# Shaping a minibinder against a bacterial AAA+ ATPase

A surface that mixes charged side chains, exposed backbone and nonpolar patches poses a chemical problem: a binder must cover the greasy parts while giving partners to the polar groups it shields from water. Here that surface belonged to a bacterial AAA+ ATPase domain-containing protein.

Target sequence: MSQSNRARVAELLAGLAAGDRTAISEALNLVDDRRPEQREAALELLDELAVRAASPGPSTRQGSHSPYRVGITGAPGAGKSSLLNAMVEQLRESAGGIGIIAVDPSSQRSGGALLGDRMRLSGGARESGVFLRSMAARDRLGGLADATQAGAAVLSSVFEWVFIETVGIGQSECEVAQLVDTLIFVAQPGAGDTLQFMKAGILELPDLFVVNKSDTGPVAERTRSELEATLGLAGSVDDAAWQPPVLLASAQDRQGITGLIEGINAHRAHGRQSGQFEERRRIGRINFAVESLTRRYGEYGIERIGGAQAVSQRLRAPSQRSIFAAVLALGHEIEEAITGR

Starting minibinder, 92 residues: MSEEEREKLEELLEILREILEDVRRGKPLEEIYREKISEKFEELIPTAPSKESENLVLNIYFNLRDIYEGAEPEKMEEYLEEAIEYIEEKLS

This is the structural model for those sequences.
């Protein structure tokens, strides 16, 4: 990495540590940049963030930075964004900052907007307010990395809460599930969608289900009961396993929002007590890497270096590099294997 | 209300009126969202002068996002009319 790139990354890291909104915006632009000449700096930034996330200094539980990622998905028109807004309003009443990635399937944004210049006025150096970034799930940094995954890593270095919200159902739920600690599925009252969601396997991914009432009382209760019945078919094997609750909320009336936040915190506590929190994050990163390589090189390409299972085992080994650097290195191996060396 | 608050509300009102005009003309919601909601509100949020005005901008953004996802231009028109009226009341 060039001397000017090393200096640039060092400045960004210092700004991120200080919660500087300009530095946050510039770091997000860097990891979302498609130009090959920016890739080395982006990877160095992501590697440094991965090292810092993996090695928090010894501290009391009250003094350590412990970022938490929450994904919000569900049926179109279910009120996902309004529920997110209601949670953010409550969470910002306590100390700390909130980072939000709005995944936009129609986004055509290319990195380069310097919105952070205007954000330097808020909160001084002490507090980061609500930070919002719209990102396209389809865009890949250099074709090897998901901009949303990299963006979440940047925001997690600054904010205690990082929310990732999708528009739509399907592959975006699978992708979000891999990068979050808690996945929330928002159901629409009165929709007969439960069977369709079950057939697509969508109901197996969420850690919490929320029926957003929209003031439809009895209909919302019926929807909750249907979901509970469907989920009860899956929950009998492991007494220590997390059993996803089905919650009622109303974004419009601001009802049930505290209960939703408590549900998130209960899932967080369960993951810490069970010792599965770090393993879930590891599995998510591995799945991200395997899917990224398969999408770019196909099953044929992955087979040239031993197949998905072998790649997954390699990624379980301890590493001092970010998952993004690992994906790039494995991609290089595939390319070498294809060209006959 | 401070001068900064008034200026932010007037800026927001102008944008909402432009969106409403586009909806009434039948412009595709995808184009409206891309051109006037996604990046535009991302710019509006960090320049809000108070938590109250930031919450208002966020609330409007997230409601427009929900309505866009539902592909419901009639709901977007109704919501925009209500939001514009609310802001006009605060300015008067």
């Amino acid at each position: 990495m060039s001397q000017s790139n090393r200096a640039r990354v060092a400045e960004l890291l210092a700004g991120l540590a200080a919660g500087d909104r300009t530095a946050i915006s510039e770091a997000l632009n860097l990891v979302d940049d498609r130009r090959p000449e920016q890739r080395e700096a982006a990877l160095e930034l992501l590697d440094e963030l991965a090292v810092r996330a993996a090695s928090p200094g010894p501290s009391t539980r009250q003094g350590s930075h412990s970022p938490y990622r929450v994904g919000i998905t569900g049926a179109p028109g279910a009120g996902k964004s309004s529920l997110l807004n209601a949670m953010v309003e409550q969470l910002r009443e306590s100390a700390g900052g909130i980072g939000i990635i709005a995944v936009d399937p129609s986004s055509q944004r290319s990195g380069g907007a310097l919105l952070g210049d205007r954000m330097r006025l808020s909160g001084g150096a002490r507090e980061s307010g609500v930070f919002l970034r719209s990102m396209a799930a389809r865009d890949r940094l250099g074709g090897l990395a998901d901009a949303t995954q990299a963006g979440a890593a940047v925001l997690s270095s600054v904010f205690e809460w990082v929310f990732i919200e999708t528009v739509g159902i399907g592959q975006s739920e699978c992708e979000v599930a891999q990068l979050v600690d808690t996945l929330i599925f928002v159901a629409q009252p009165g929709a007969g969608d439960t069977l369709q969601f079950m057939k697509a396997g969508i109901l197996e991914l969420p850690d919490l289900f929320v029926v957003n009432k929209s003031d439809t009382g009895p209909v919302a209760e019926r929807t909750r009961s249907e979901l509970e019945a469907t989920l009860g078919l899956a929950g009998s094997v492991d007494d220590a396993a997390w059993q996803p609750p089905v919650l009622l909320a109303s974004a419009q009336d601001r009802q049930g929002i505290t209960g939703l936040i408590e549900g998130i915190n209960a899932h967080r506590a369960h993951g810490r007590q069970s010792g599965q929190f770090e393993e879930r994050r590891r599995i998510g990163r591995i799945n991200f890497a395997v899917e990224s390589l398969t999408r770019r090189y196909g099953e044929y390409g992955i087979e040239r270096i031993g197949g998905a299972q072998a790649v997954s085992q390699r990624l379980r080994a301890p590493s001092q590099r970010s998952i993004f650097a690992a994906v790039l290195a494995l991609g290089h191996e595939i390319e070498e294997a294809i060209t006959g060396r | 209300m401070s001068e900064e608050e008034r200026e932010k509300l007037e800026e927001l009102l102008e944008i909402l009126r432009e969106i409403l005009e586009d909806v009434r003309r039948g412009k595709p919601l995808e184009e409206i969202y891309r051109e006037k909601i996604s990046e535009k509100f991302e710019e509006l949020i960090p320049t809000a002068p108070s938590k109250e005005s930031e919450n208002l901008v966020l609330n409007i953004y997230f409601n427009l996002r929900d309505i866009y996802e539902g592909a419901e231009p009639e709901k977007m028109e109704e919501y925009l009319e209500e939001a514009i009226e609310y802001i006009e009341e605060k300015l008067s």

All structures and outcomes were predicted by a model, so experiments might show different effects on binding. Each step mutated the baseline, meaning the best design so far, and was judged against it.

## Step 1: L58I

Leu58, on binder helix 3, rested against target Val130. Isoleucine was disfavored by the calculation and dropped. It still met Val130, so the contacts did not explain the difference.

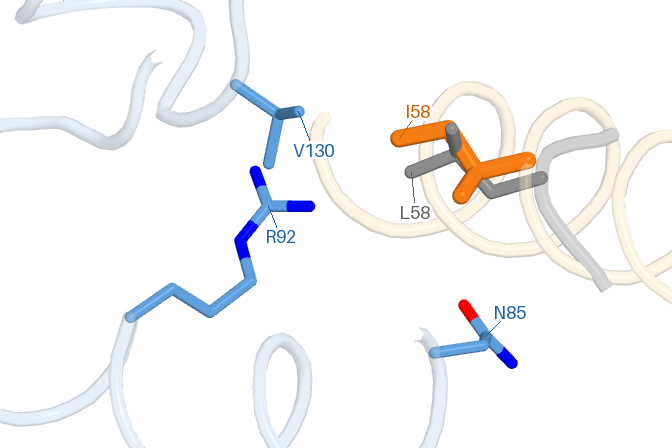
L58I near target Asn85, Arg92 and Val130, with the old side chain gray, the new one orange and target residues blue. In every panel, a dashed line is a polar contact in that particular model; the text follows the consensus of the predictions, so the two can differ.

## Step 2: R34G and N55E

Arg34, on binder helix 2, grazed target Ser106, while Asn55 on helix 3 hydrogen-bonded to target Arg92. The modelled interface improved, and both mutations entered the baseline.

Glu55 formed a salt bridge with Arg92, Gly34 brushed target Gln108, and binder Glu39 gained a hydrogen bond to the backbone of target Arg109. The charge pair plausibly helped, but neither mutation was tested alone.

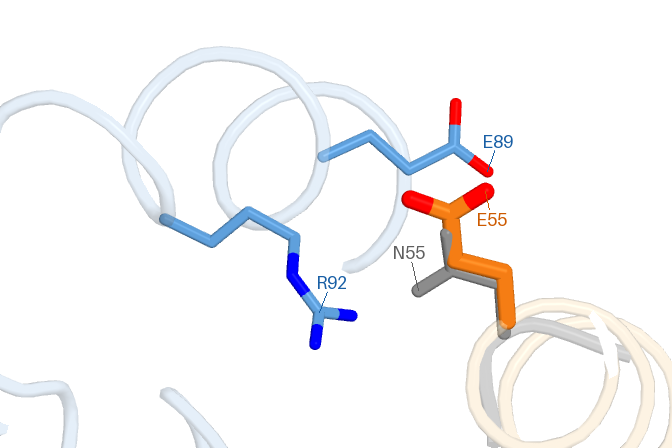
N55E beside target Glu89 and Arg92.

## Step 3: E69D

Binder Glu69, on helix 3, touched target Pro76 and Val167, bonded to the Gly168 backbone and paired with Lys80, but lay near the negative Glu165. The calculation favored aspartate, which was carried forward.

Asp69 kept those partners and added a hydrogen bond to the target's Gly77 backbone. Being one methylene shorter probably let it fit this loop while escaping repulsion from Glu165.

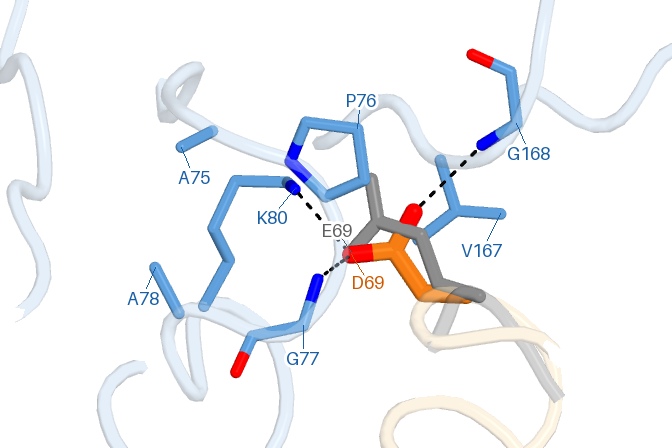
E69D among target Pro76, Gly77, Lys80, Val167 and Gly168.

## Step 4: F62M

The ring of binder Phe62, on helix 3, lay against target Ser81, Leu84 and Asn85. With methionine the modelled interface deteriorated sharply, and the baseline stood. The variant could not be placed reliably, leaving its contacts unknown. A flexible chain may have been a poor substitute for a broad, rigid ring.

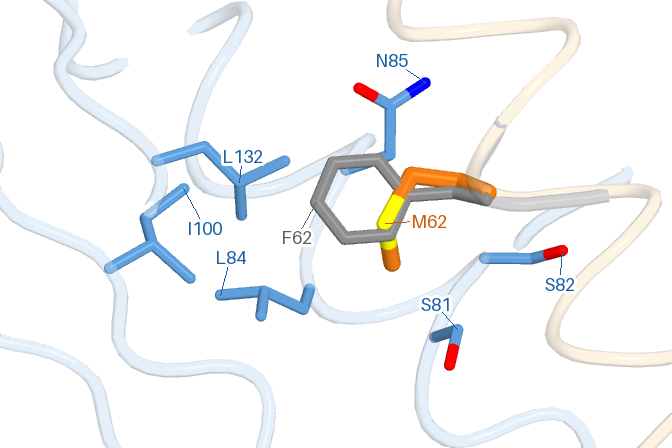
F62M, laid onto the earlier design's pose, near target Ser81, Leu84 and Asn85.

## Step 5: S38A

Binder Ser38, on helix 2, hydrogen-bonded to target Ser134. The calculation was indifferent to alanine, so serine stayed. Ala38 bonded to Ser134 through its own backbone, suggesting that the hydroxyl was dispensable.

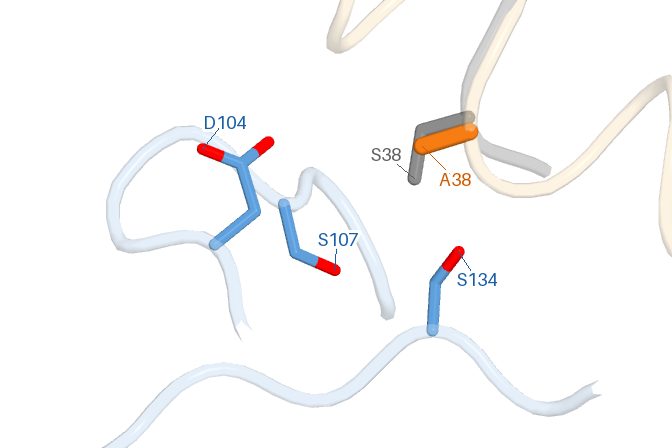
S38A with target Asp104, Ser107 and Ser134.

## Step 6: R65M

From helix 3, binder Arg65 formed a salt bridge with target Glu165, hydrogen-bonded to Ser81 and the Val103 and Glu165 backbones, and touched Ala102 and Val167. Methionine was strongly disfavored by the calculation and discarded.

Met65 retained only Val167, and the salt bridge from binder Glu42 to target Arg133 also vanished. This pocket apparently needed the positive charge and hydrogen-bond donors that methionine lacks.

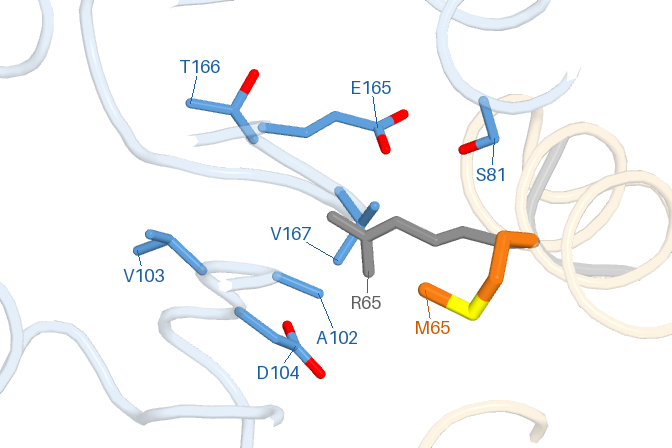
R65M amid target Ser81, Val103, Glu165 and Val167.

## Step 7: P46L and F62R

Binder Pro46, on helix 2, leaned on target Arg21, while binder Phe62 covered target Ser81, Leu84 and Asn85. The modelled interface deteriorated greatly, and neither mutation was kept. No trustworthy placement emerged. Replacing the ring with a charge was a plausible cause, given step 4, though Leu46 may have contributed.

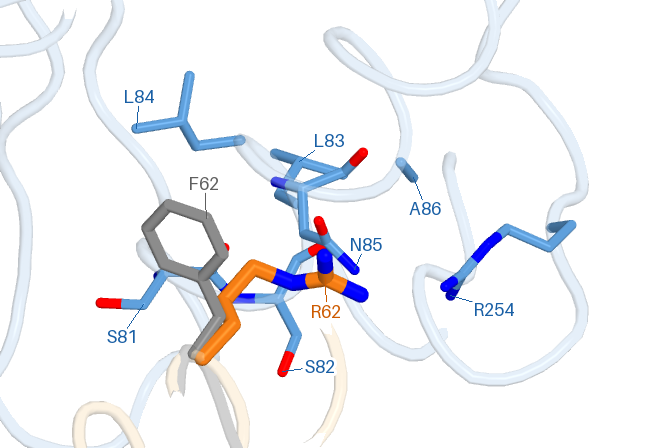
F62R, laid onto the earlier design's pose, near target Ser81, Leu84, Asn85 and Arg254.

## Step 8: P46D and D66Y

Binder Pro46 contacted target Arg21. Binder Asp66, on helix 3, sat against target Gly79 and hydrogen-bonded to the backbones of Lys80, Ser81 and Ser82 and to the Ser82 side chain. The calculation heavily disfavored the pair, leaving the baseline intact.

The binder shifted: Asp46 found no lasting partner, and Tyr66 only skimmed target Ser81 and Leu132. Tyrosine was perhaps too bulky for the backbone cradle, but its effect was not isolated.

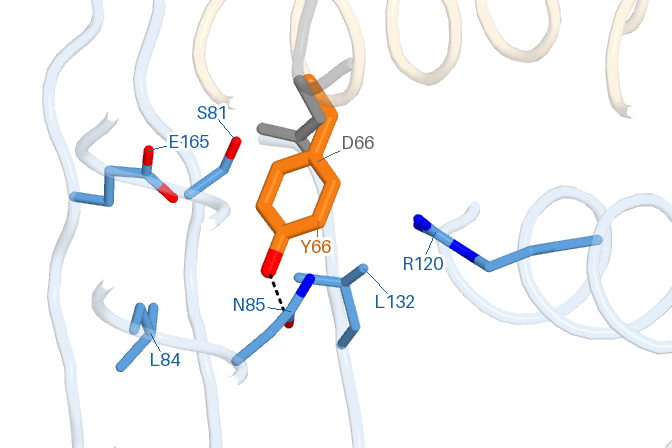
D66Y, with the old binder laid onto the new pose, near target Ser81 and Leu132.

## Step 9: N59A

Binder Asn59, on helix 3, hydrogen-bonded to target Asn85. A large deterioration of the modelled interface followed, so asparagine remained. The binder moved, leaving Ala59 in faint contact with target Leu121. The amide may have helped hold the helix in register.

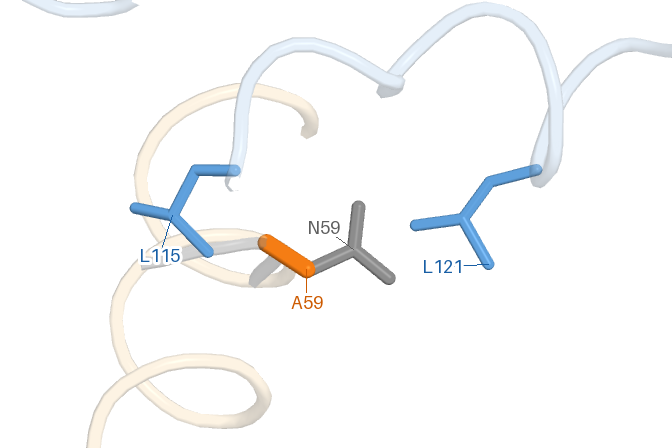
N59A, with the old binder laid onto the new pose, near target Leu115 and Leu121.

## Step 10: I45A

Binder Ile45, on helix 2, nestled against target Leu132. The modelled interface held roughly steady, and the mutation was not adopted. Ala45 merely grazed target Arg126, while binder Ser38 gained a hydrogen bond to target Asp104. The lost nonpolar contact seemed either minor or compensated.

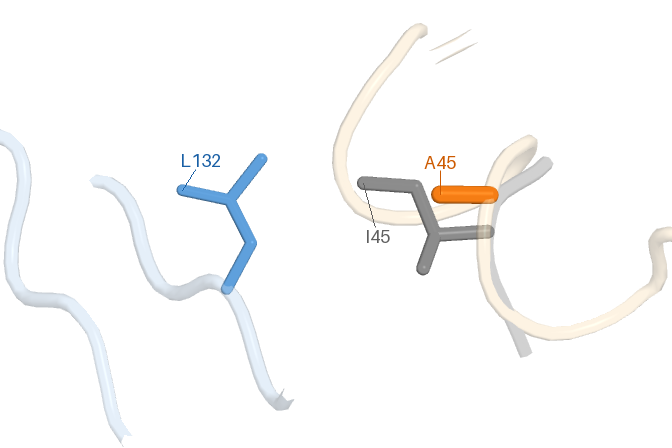
I45A next to target Leu132.

## Step 11: P46N

Binder Pro46, still resting on target Arg21, was now mutated alone. Asparagine was favored by the calculation and joined the baseline.

Asn46 bonded to Arg21 through its own backbone, touched target Phe131 and hydrogen-bonded to the target's Leu132 backbone. Binder Tyr33, Glu54 and Tyr68 gained contacts too. The likely advantage was that asparagine, unlike proline, can donate hydrogen bonds to an exposed strand.

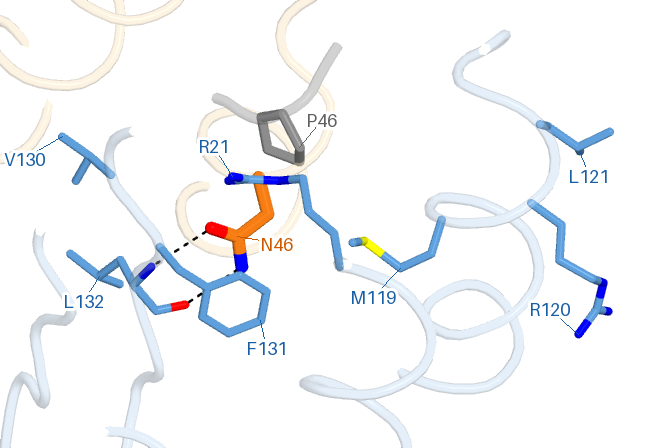
P46N with target Arg21, Phe131 and Leu132.

## Step 12: P49Q

Pro49, in a binder loop, lightly brushed target Arg126. The calculation showed no real preference, and proline stayed. Gln49 made no persistent target contact, suggesting a peripheral position.

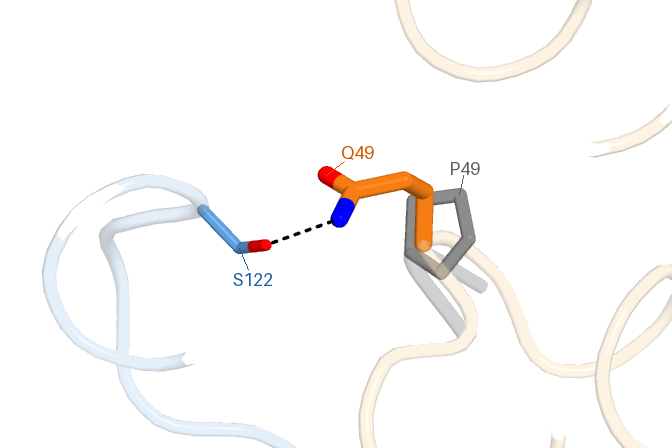
P49Q near target Ser122.

## Step 13: D66Q

Binder Asp66 gripped the target backbone from Lys80 to Ser82, along with the Ser82 hydroxyl. Glutamine left the modelled interface about as good and was not retained. It lost the hydroxyl bond but preserved the backbone bonds, so accepting these appeared to matter more than carrying a charge.

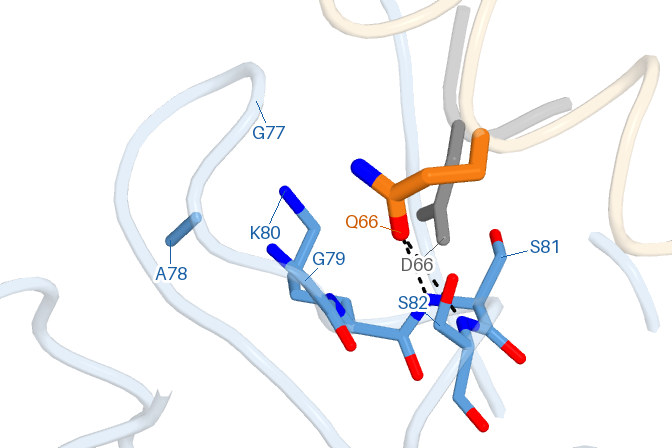
D66Q against target Gly79, Lys80, Ser81 and Ser82.

## Step 14: F62W and D69W

Binder Phe62 now touched target Ile100 and Leu132 as well as Ser81, Leu84 and Asn85. Binder Asp69 paired with target Lys80 and bonded to the Gly77 and Gly168 backbones. The two tryptophans were strongly disfavored by the calculation and set aside.

Trp62 kept the same neighbors. Trp69 lay against target Pro105 and Val167 without the aspartate's polar bonds, and binder Asp66 lost its bond to the Lys80 backbone. This pointed toward position 69, without clearing Trp62.

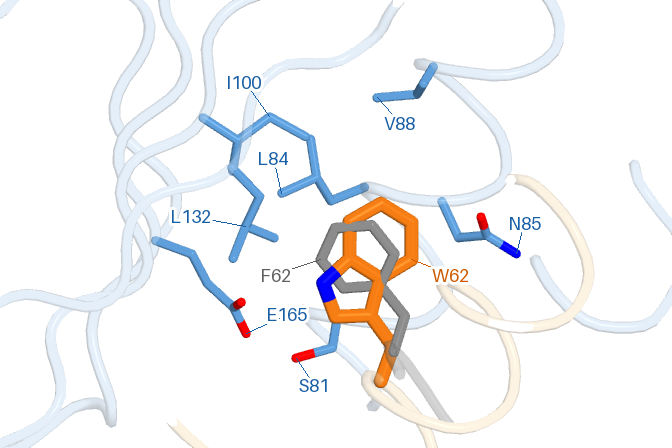
F62W among target Ser81, Leu84, Asn85, Ile100 and Leu132.

## Step 15: E30K

Binder Glu30, on helix 2, just reached target Pro105. Reversing its charge made little difference to the calculation, and the baseline held. Lys30 met target Ser106, and binder Glu11 paired with target Arg118. However, binder Lys8 approached that same positive charge, and binder Tyr33 and Tyr68 lost contacts, so the changes may have cancelled.

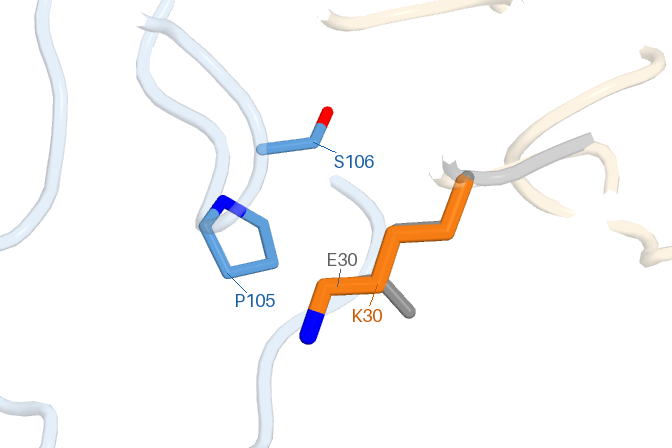
E30K beside target Pro105 and Ser106.

## Step 16: E39F

Binder Glu39, on helix 2, made glancing contact with target Gln108 and Arg109. The modelled interface neither improved nor deteriorated appreciably, so glutamate remained. Phe39 spread across target Ser107, Gln108, Arg109 and Ser134, while binder Tyr33 and Tyr68 again lost contacts. Covering polar residues with a ring probably brought little net benefit.

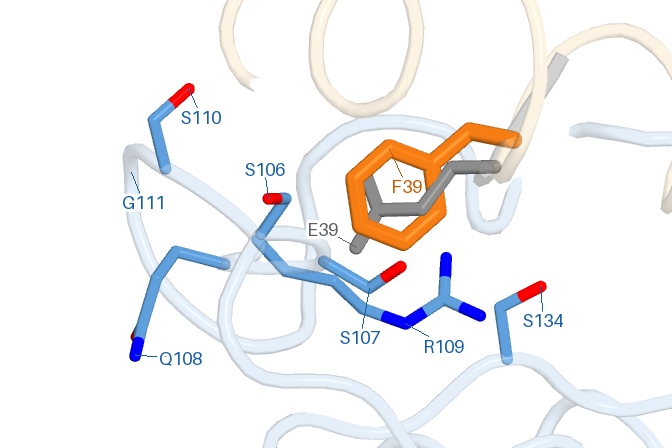
E39F over target Ser107, Gln108, Arg109 and Ser134.

## The resulting design and what the target wants

The best design came from step 11 and carried R34G, P46N, N55E and E69D. The calculation greatly favored it over the start, and its interface was predicted with confidence.

Final sequence: MSEEEREKLEELLEILREILEDVRRGKPLEEIYGEKISEKFEELINTAPSKESEELVLNIYFNLRDIYDGAEPEKMEEYLEEAIEYIEEKLS

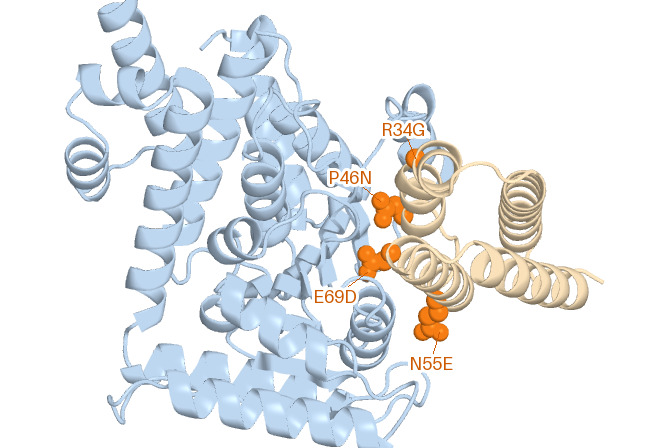
The final complex, with the target pale blue, the binder pale orange and side chains that differ from the start as orange spheres.

The predictions favored an interface carried by binder helix 3. They called for phenylalanine at 62 against target Leu84, Ile100 and Leu132, arginine at 65 toward target Asp104 and Glu165, and an amide at 59 for target Asn85. Binder position 66 suited a hydrogen-bond acceptor, either aspartate or glutamine, and 69 a short acid near target Lys80. On helix 2, asparagine was preferred at 46, beside the target strand. Binder Glu55, facing target Arg92, was favored together with Gly34.

Binder positions 30, 38, 39, 45 and 49 tolerated the substitutions tried, without gain. The predictions argued against removing the ring at 62 or the polar groups at 59 and 65 and, less certainly because those mutations came in pairs, against bulky aromatics at 66 and 69.